Student: The target is the NFACT RNA-binding domain-containing protein from Chlorovirus.

Target sequence: MKTINFNGYTIVAGQNARENDMLTLQSSGNDMWFHVENIPGSHVILKDAVEVTKDVINYAAFIAASMSKGKGNVNVIYTNIYNVEKRKFSKPGEVFVESYQHVSINLK

Starting minibinder: SDPNAEESIDENGRLRVADDPPSATEAEQERFYRDASEDMDFLTRIVNAAAAKGLSLPQILAVLQRELAKFLAEMEAKARQ

Folding the sequences together gives this model.
Amino acid sequence: MKTINFNGYTIVAGQNARENDMLTLQSSGNDMWFHVENIPGSHVILKDAVEVTKDVINYAAFIAASMSKGKGNVNVIYTNIYNVEKRKFSKPGEVFVESYQHVSINLK
Amino acid sequence: SDPNAEESIDENGRLRVADDPPSATEAEQERFYRDASEDMDFLTRIVNAAAAKGLSLPQILAVLQRELAKFLAEMEAKARQ
Repeated sequence: MKTINFNGYTIVAGQNARENDMLTLQSSGNDMWFHVENIPGSHVILKDAVEVTKDVINYAAFIAASMSKGKGNVNVIYTNIYNVEKRKFSKPGEVFVESYQHVSINLK
Repeated sequence: SDPNAEESIDENGRLRVADDPPSATEAEQERFYRDASEDMDFLTRIVNAAAAKGLSLPQILAVLQRELAKFLAEMEAKARQ
């Protein structure tokens, strides 16, 4: 797993599908989950995302986009970890999310 | 099964998010994550240097986007050789 500390926030990213699942299942509280939309990539967790600004959201989303197969303009979805569900018998890295928001990240 | 005609949303309103490498999800992710790990180390150094200079978060995001775009363009140019 990769960890980045910035501006008092901790961002954790999975480095394979197994780590992505572990991050999703072990995160709690006010943690915020980030992932690129409909392409392979890291699950990225912004730990304790209380009163976060748009700039912090954009930073975490940029990390998720940079750790994906996406190129150019990439849509990143994000939501509170409680809205992310790992179902029994799901494929590694497969989750179901609700109440998510989008942010567009340009990797160029 | 049965993607709704409008969206990939299940009957409870949840969006399916799937990693879908054709043969081995772990193998394709490992390859991408190994390369991304080097990028993360590079980006982390940029973030730390920018924060030490007192740049604001929007300024740091602009620097990151520019530096990553340059790095990716260099990698594409090398791949064409």

Every structure and binding outcome here is predicted, not measured.

Is there any binding benefit from the binder replacements E7Y and V47H? The start has no reliable pose to show the old contacts.

Tutor: Yes, a predicted benefit, and both are kept. His47, in helix 1, rests against target Ile4, Phe6 and Tyr59 and hydrogen-bonds to Tyr59. Tyr7, in strand 1, finds no lasting partner. The histidine ring may anchor the helix, but neither replacement is tested alone.

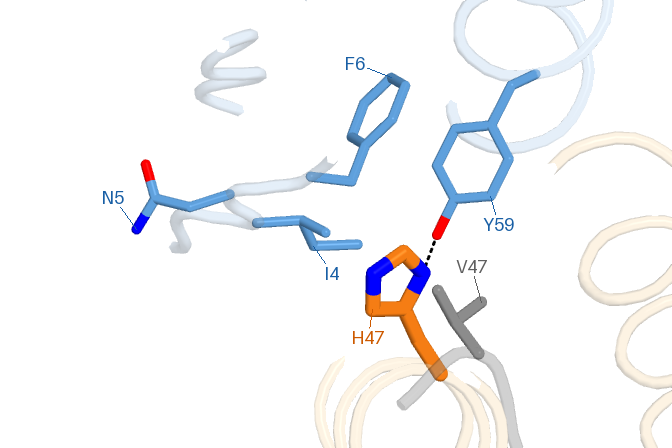
V47H, with the old side chain gray, the new one orange, and target Ile4, Phe6 and Tyr59 blue. These views use one predicted model apiece and draw its polar contacts as dashes; a bond that most other predictions lack is treated as absent in the text.

Student: Binder Ala69, in helix 2, grazes target Leu107 and Lys108. Could A69P weaken the interaction?

Tutor: Unlikely; it is predicted to strengthen it, so it stays. Pro69 touches the same residues just as lightly. Elsewhere, binder Arg16 is no longer near target Lys91, perhaps easing repulsion, but the local contacts don't explain the gain.

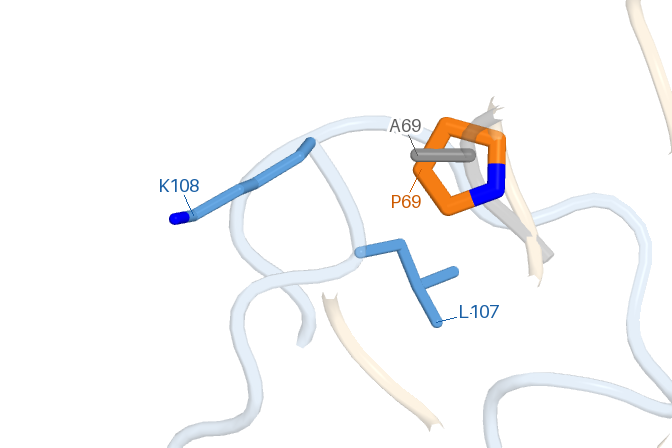
A69P beside target Leu107 and Lys108.

Student: Binder Leu72, in helix 2, has no stable contact. Is L72R favourable or unfavourable?

Tutor: Favourable in the prediction, and it carries forward. Arg72 hydrogen-bonds to the backbone of target Ser66. Its long polar side chain probably supplies a link that leucine cannot.

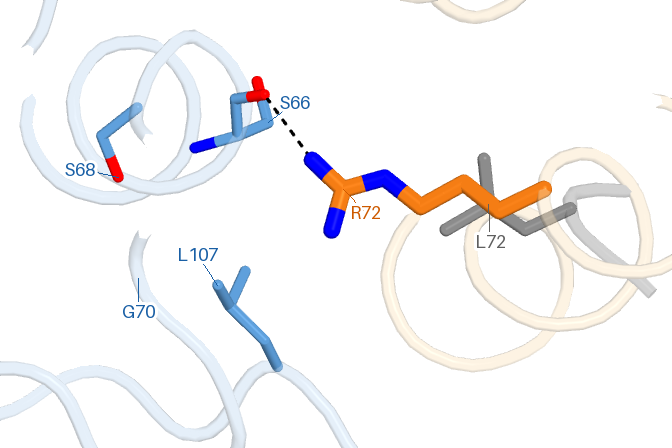
L72R near target Ser66, Ser68 and Gly70.

Student: Binder Arg16, in strand 2, lies against target Phe96 and salt-bridges Glu94. Binder Phe32, in helix 1, covers target Gly41, Ser68 and Lys69. Any benefit from R16V with F32E?

Tutor: None. The pair is a predicted liability and is dropped. Val16 keeps the packing but loses the salt bridge, while Glu32 pairs with target Lys69 but leaves Gly41 and Ser68. Either loss could outweigh the new charge pair.

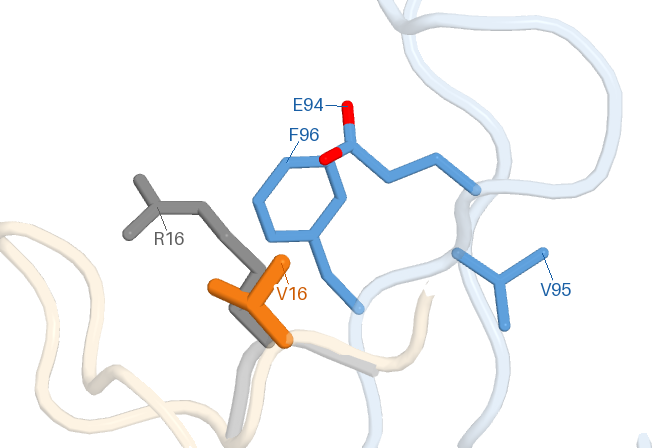
R16V beside target Glu94, Val95 and Phe96.

Student: Binder Glu6 sits in a loop without a regular partner. Could E6V weaken the interaction?

Tutor: Unlikely; predicted binding stays similar, and the best design so far is unchanged. Val6 meets target Asn38, Ile39 and Pro40, and binder Tyr7 gains hydrogen bonds. However, binder Arg14 comes away from target Phe96 and Val97, possibly cancelling the gain.

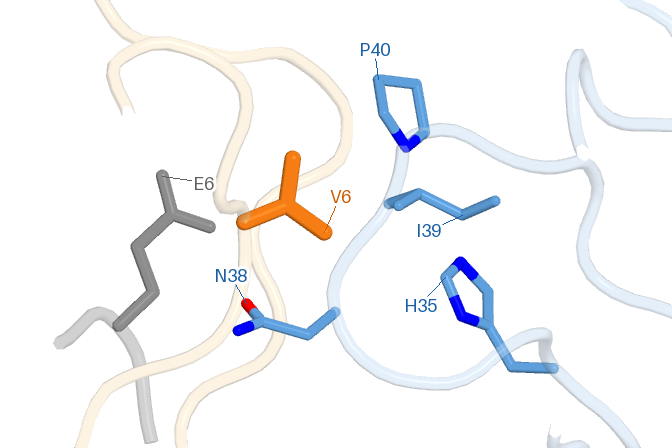
E6V near target Asn38, Ile39 and Pro40, with the old binder overlaid on the new pose.

Student: Binder Arg14, in strand 2, salt-bridges target Glu85 and Glu98. Binder Ser37, in helix 1, skims target Lys2 and Gln15. Is R14S with S37R favourable or unfavourable?

Tutor: Unfavourable, as computed, so neither stays. Ser14 loses both salt bridges, a plausible cost. Arg37 reaches target Gln15, though its positive charge may sit poorly near target Lys2.

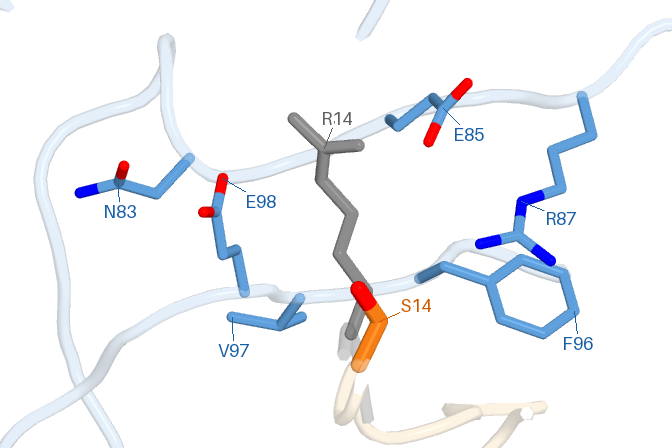
R14S with target Glu85, Arg87, Phe96 and Glu98.

Student: Binder Val17, in strand 2, sits against target Trp33 and His35 and pairs backbones with Val95. Any benefit from V17I plus S37Y, at that lightly touching serine?

Tutor: None is predicted; they are a liability and are set aside. Ile17 keeps valine's contacts and adds packing with target Val95, while Tyr37 leans on target Lys2 and Gln15. The extra bulk may fit poorly, but the contacts show no clear cause.

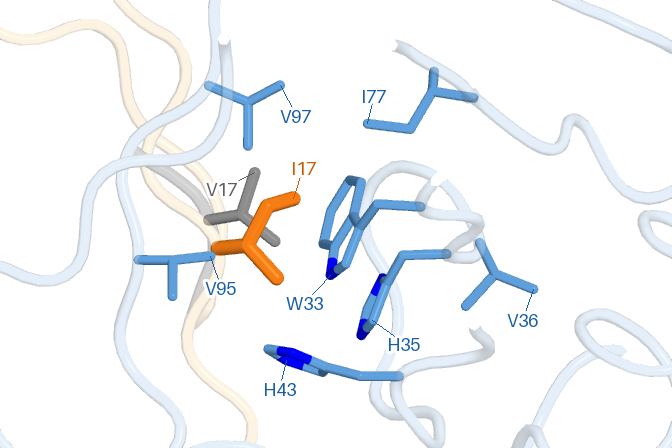
V17I among target Trp33, His35 and Val95.

Student: Binder Leu68, in helix 2, contacts target Phe62 and Ser66. Could L68R, with S37Q at the same serine, weaken the interaction?

Tutor: Yes, weaker binding is expected, and both are rejected. Gln37 meets target Gln15. Arg68 trades target Phe62 for Leu107, and binder Arg72 loses its hydrogen bond to target Ser66. Leucine probably suits the aromatic surface better, though Gln37 may share the blame.

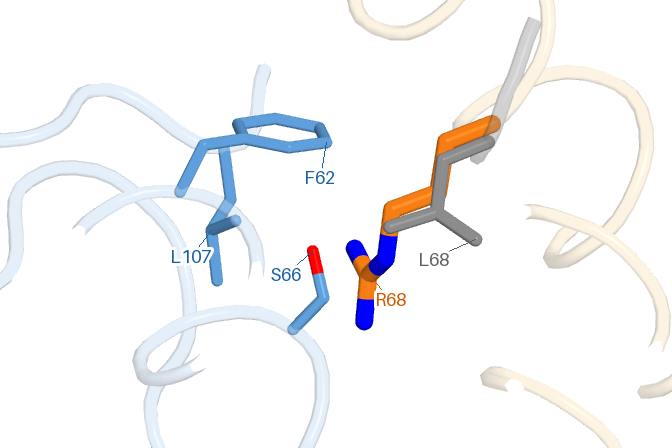
L68R beside target Phe62, Ser66 and Leu107.

Student: Binder Asp20, in a loop, has no persistent contact, and Thr44, in helix 1, brushes target Thr3 and Ile4. Is D20V with T44I favourable or unfavourable?

Tutor: Favourable by prediction, giving the best design so far. Ile44 settles against target Lys2 and Ile4, while Val20 only grazes target Pro40. Better hydrophobic packing may help, as may new hydrogen bonds from binder Tyr7 and Asp19 to the target backbone.

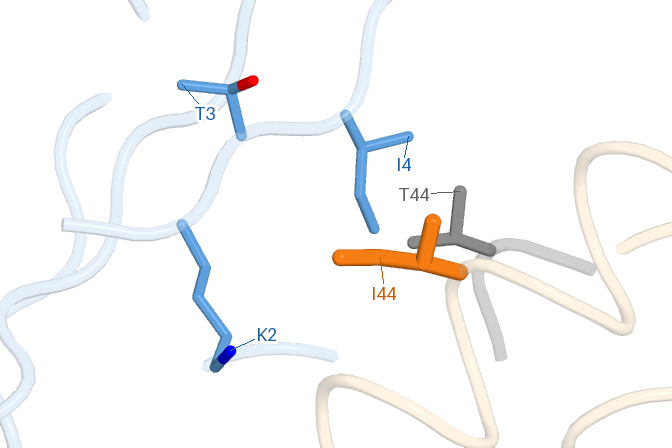
T44I beside target Lys2, Thr3 and Ile4.

Student: Binder Val17 still rests on target Trp33 and His35. Any benefit from V17Y alone?

Tutor: None. It is a modelled liability, so valine stays. Tyr17 also reaches target Glu37 and Ile77, but binder Tyr7, Asp19 and Arg72 each lose a hydrogen bond to the target backbone. Accommodating a larger residue here seems to disturb the wider fit.

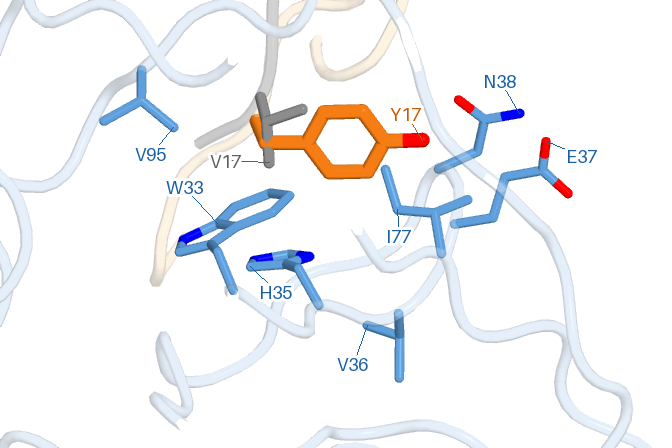
V17Y among target Trp33, His35, Glu37 and Ile77.

Student: Binder Asp10, in strand 1, salt-bridges target Arg87 and touches Phe96, while binder Arg14 pairs with target Glu85 and Glu98. Could D10W with R14N weaken the interaction?

Tutor: Yes, that is the prediction, and neither is kept. Trp10 lies against target Tyr100, and Asn14 against target Phe96. All those salt bridges disappear, and the new packing apparently cannot compensate.

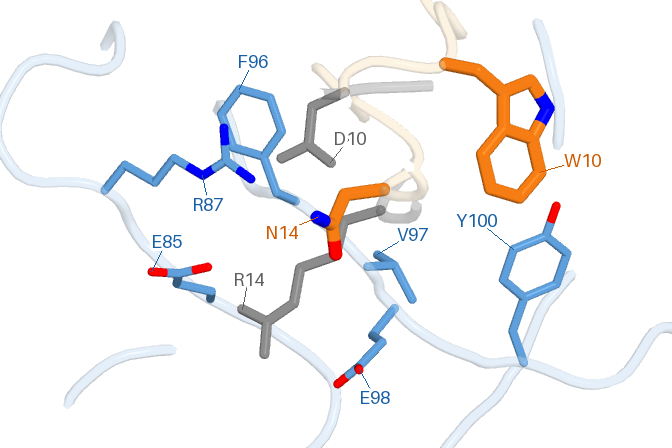
R14N and D10W with target Glu85, Arg87, Phe96, Glu98 and Tyr100.

Student: Binder Gln29, in helix 1, just reaches target Ala17. Is Q29R favourable or unfavourable?

Tutor: Neither; it looks neutral in the prediction and is not adopted. Arg29 only skims target Ala17 and Pro92, so this position is probably too peripheral to matter much.

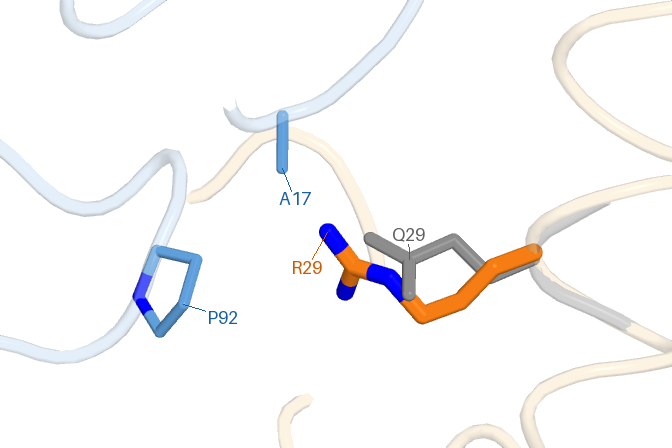
Q29R near target Ala17 and Pro92.

Student: Binder Leu64, in helix 2, contacts target Tyr59 and Phe62. Any benefit from L64F together with V17F, where valine meets target Trp33 and His35?

Tutor: None; they are a computed liability and are discarded. Phe64 keeps leucine's partners. Phe17 adds target Ile77 and Val97, but binder Asp19 loses its backbone bond to target Gly93. That echoes V17Y and suggests excess bulk, although Phe64 could contribute.

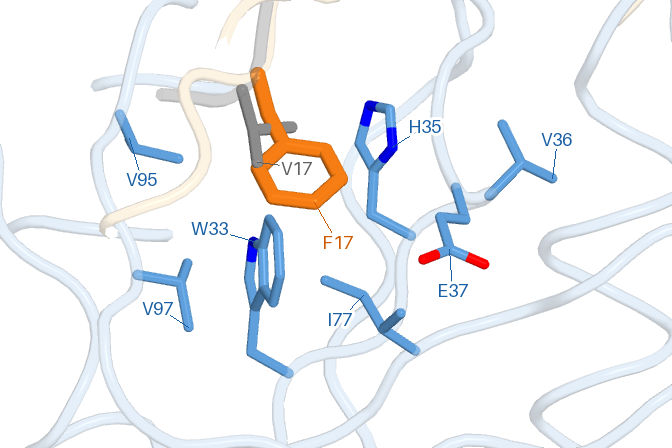
V17F among target Trp33, His35, Ile77 and Val97.

Student: Binder Ala18, in strand 2, lightly touches target residues including His35, Gly41 and Gly93. Binder Asp35, in helix 1, salt-bridges target Lys69. Could A18P with D35A weaken the interaction?

Tutor: Yes, they are predicted to, so both are left out. Ala35 loses the salt bridge, and Pro18 merely brushes target Gly93 and Glu94. Binder Asp19 also loses its backbone bonds to target Gly41 and Gly93, suggesting that proline distorts the strand's end.

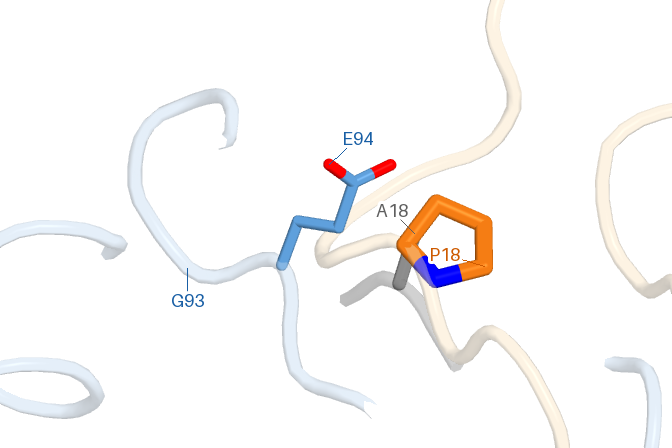
A18P beside target Gly93 and Glu94.

Student: Binder Tyr7 hydrogen-bonds to the backbone of target Asn38 and Ile39, and binder Asp10 pairs with target Arg87. Is Y7L with D10F favourable or unfavourable?

Tutor: Neither; modelled binding is about the same, so tyrosine and aspartate remain. Leu7 touches target Asn38, and Phe10 has no consistent partner. The lost polar contacts therefore seem dispensable here, unless the replacements offset each other.

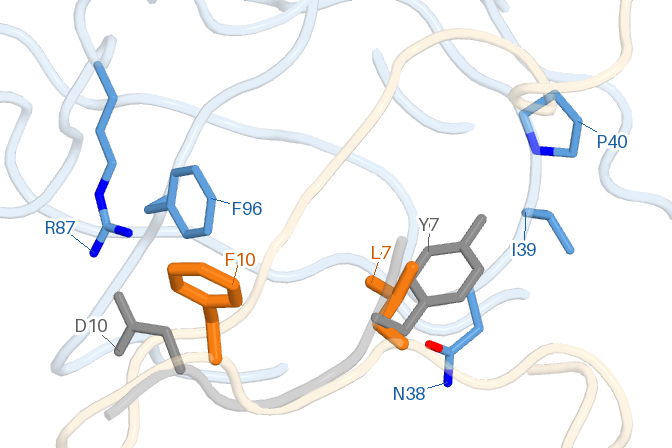
Y7L and D10F with target Asn38, Ile39, Arg87 and Phe96.

Student: Binder Leu61, in helix 2, sits against target Asn58, Tyr59 and Phe62. Any benefit from L61I plus D10H, at the aspartate paired with target Arg87?

Tutor: None. This design is a predicted liability and is dropped. His10 loses the salt bridge and only grazes target Tyr100. Ile61 leaves target Asn58, while binder Leu43, Leu64 and Leu68 lose aromatic contacts. Since the previous design tolerates losing Asp10, disturbed helix packing seems the likelier cause.

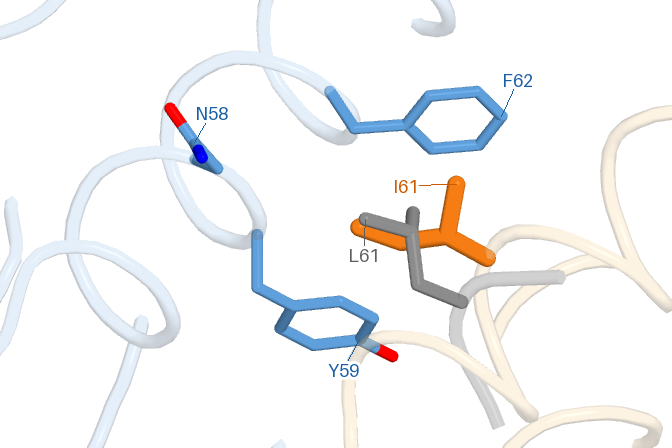
L61I beside target Asn58, Tyr59 and Phe62.

Student: Binder Glu6 still lacks a partner, and Arg14 salt-bridges target Glu85 and Glu98 while lying along Phe96 and Val97. Could E6V with R14K weaken the interaction?

Tutor: Unlikely; stronger binding is predicted, and both are kept. Val6 nestles against target Asn38, Ile39 and Pro40, and binder Tyr7 gains target His35 and Ile77. Lys14 retains the bridge to target Glu85, despite the nearby positive Arg87. E6V alone looks neutral in an earlier design, so lysine may complement it, but the intervening replacements could also matter.

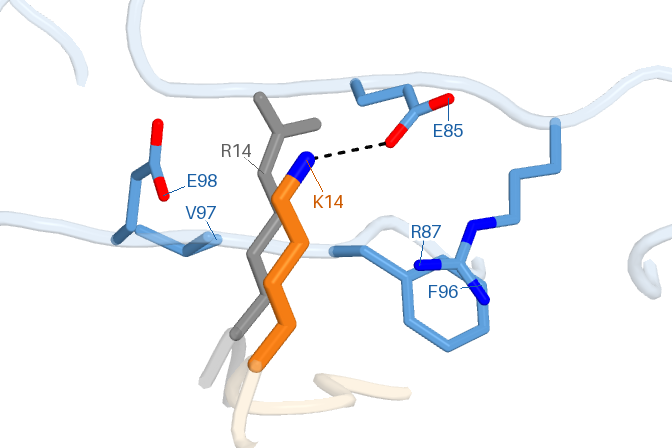
R14K with target Glu85, Arg87 and Glu98.

Student: Binder Leu15, in strand 2, pairs backbones with target Val97 and touches Tyr100. Binder Asp19, in a loop, pairs backbones with target Gly41 and touches Gly93. Is L15I with D19S favourable or unfavourable?

Tutor: Unfavourable in the prediction, so neither carries forward. Ile15 keeps the same contacts, and Ser19 adds hydrogen bonds to target Asn20 and His43. Binder Tyr7 loses target His35, and binder Gln65 loses target Lys108, so the cost may be indirect.

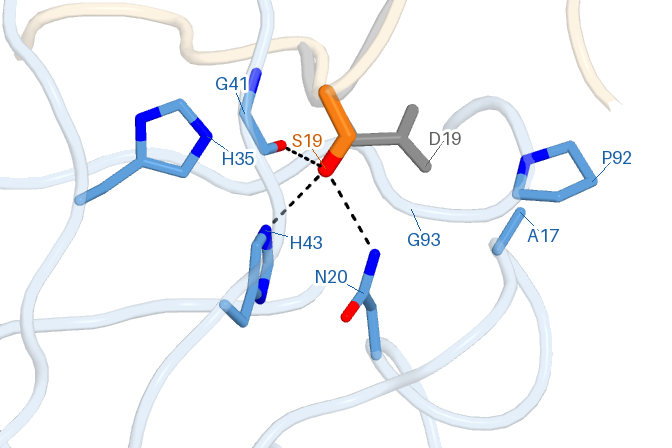
D19S among target Asn20, Gly41, His43 and Gly93.

Student: Which design ranks best overall?

Tutor: The one carrying E6V, E7Y, R14K, D20V, T44I, V47H, A69P and L72R. Its predicted binding is far better than the start's, and its interface is confidently modelled.

Its sequence: SDPNAVYSIDENGKLRVADVPPSATEAEQERFYRDASEDMDFLIRIHNAAAAKGLSLPQILAVLQRELPKFRAEMEAKARQ

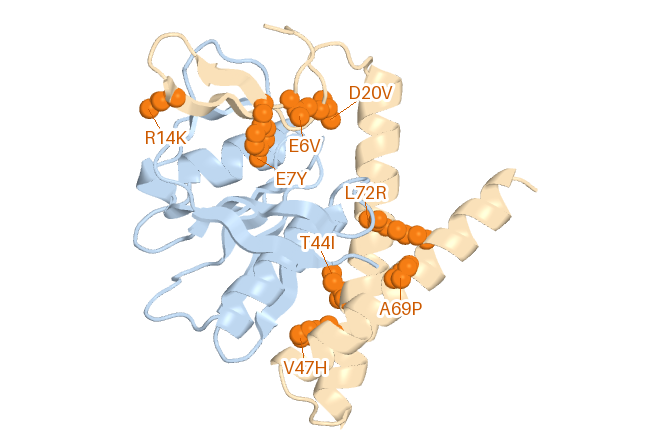
The whole final complex, with the target pale blue, the binder pale orange, and side chains that differ from the start as orange spheres.

Student: What does this target want from a binder?

Tutor: The predictions favor hydrophobic helix faces over target Ile4, Phe6, Tyr59 and Phe62, supplied by binder Met40, Ile44 and leucines 43, 57, 61, 64 and 68, with His47 adding a hydrogen bond. They also favor a strand in which binder Leu15 and a compact Val17 pair backbones with target Val97 and Val95. Nearby, the binder's nonpolar Val6 and aromatic Tyr7 and Phe32 cover target loops.

Around the edges, they favor matched charges: binder Lys14 and Arg16 facing target Glu85 and Glu94, and binder Asp35 facing target Lys69. Binder Arg72 donates hydrogen bonds to the target backbone.

They argue against larger residues at binder positions 17 and 37, proline at 18, removing the charges at 14, 16 or 35, and disturbing the helix 2 leucines. Most of those warnings come from paired replacements, so individual blame is uncertain. Extra contacts alone do not ensure better predicted binding.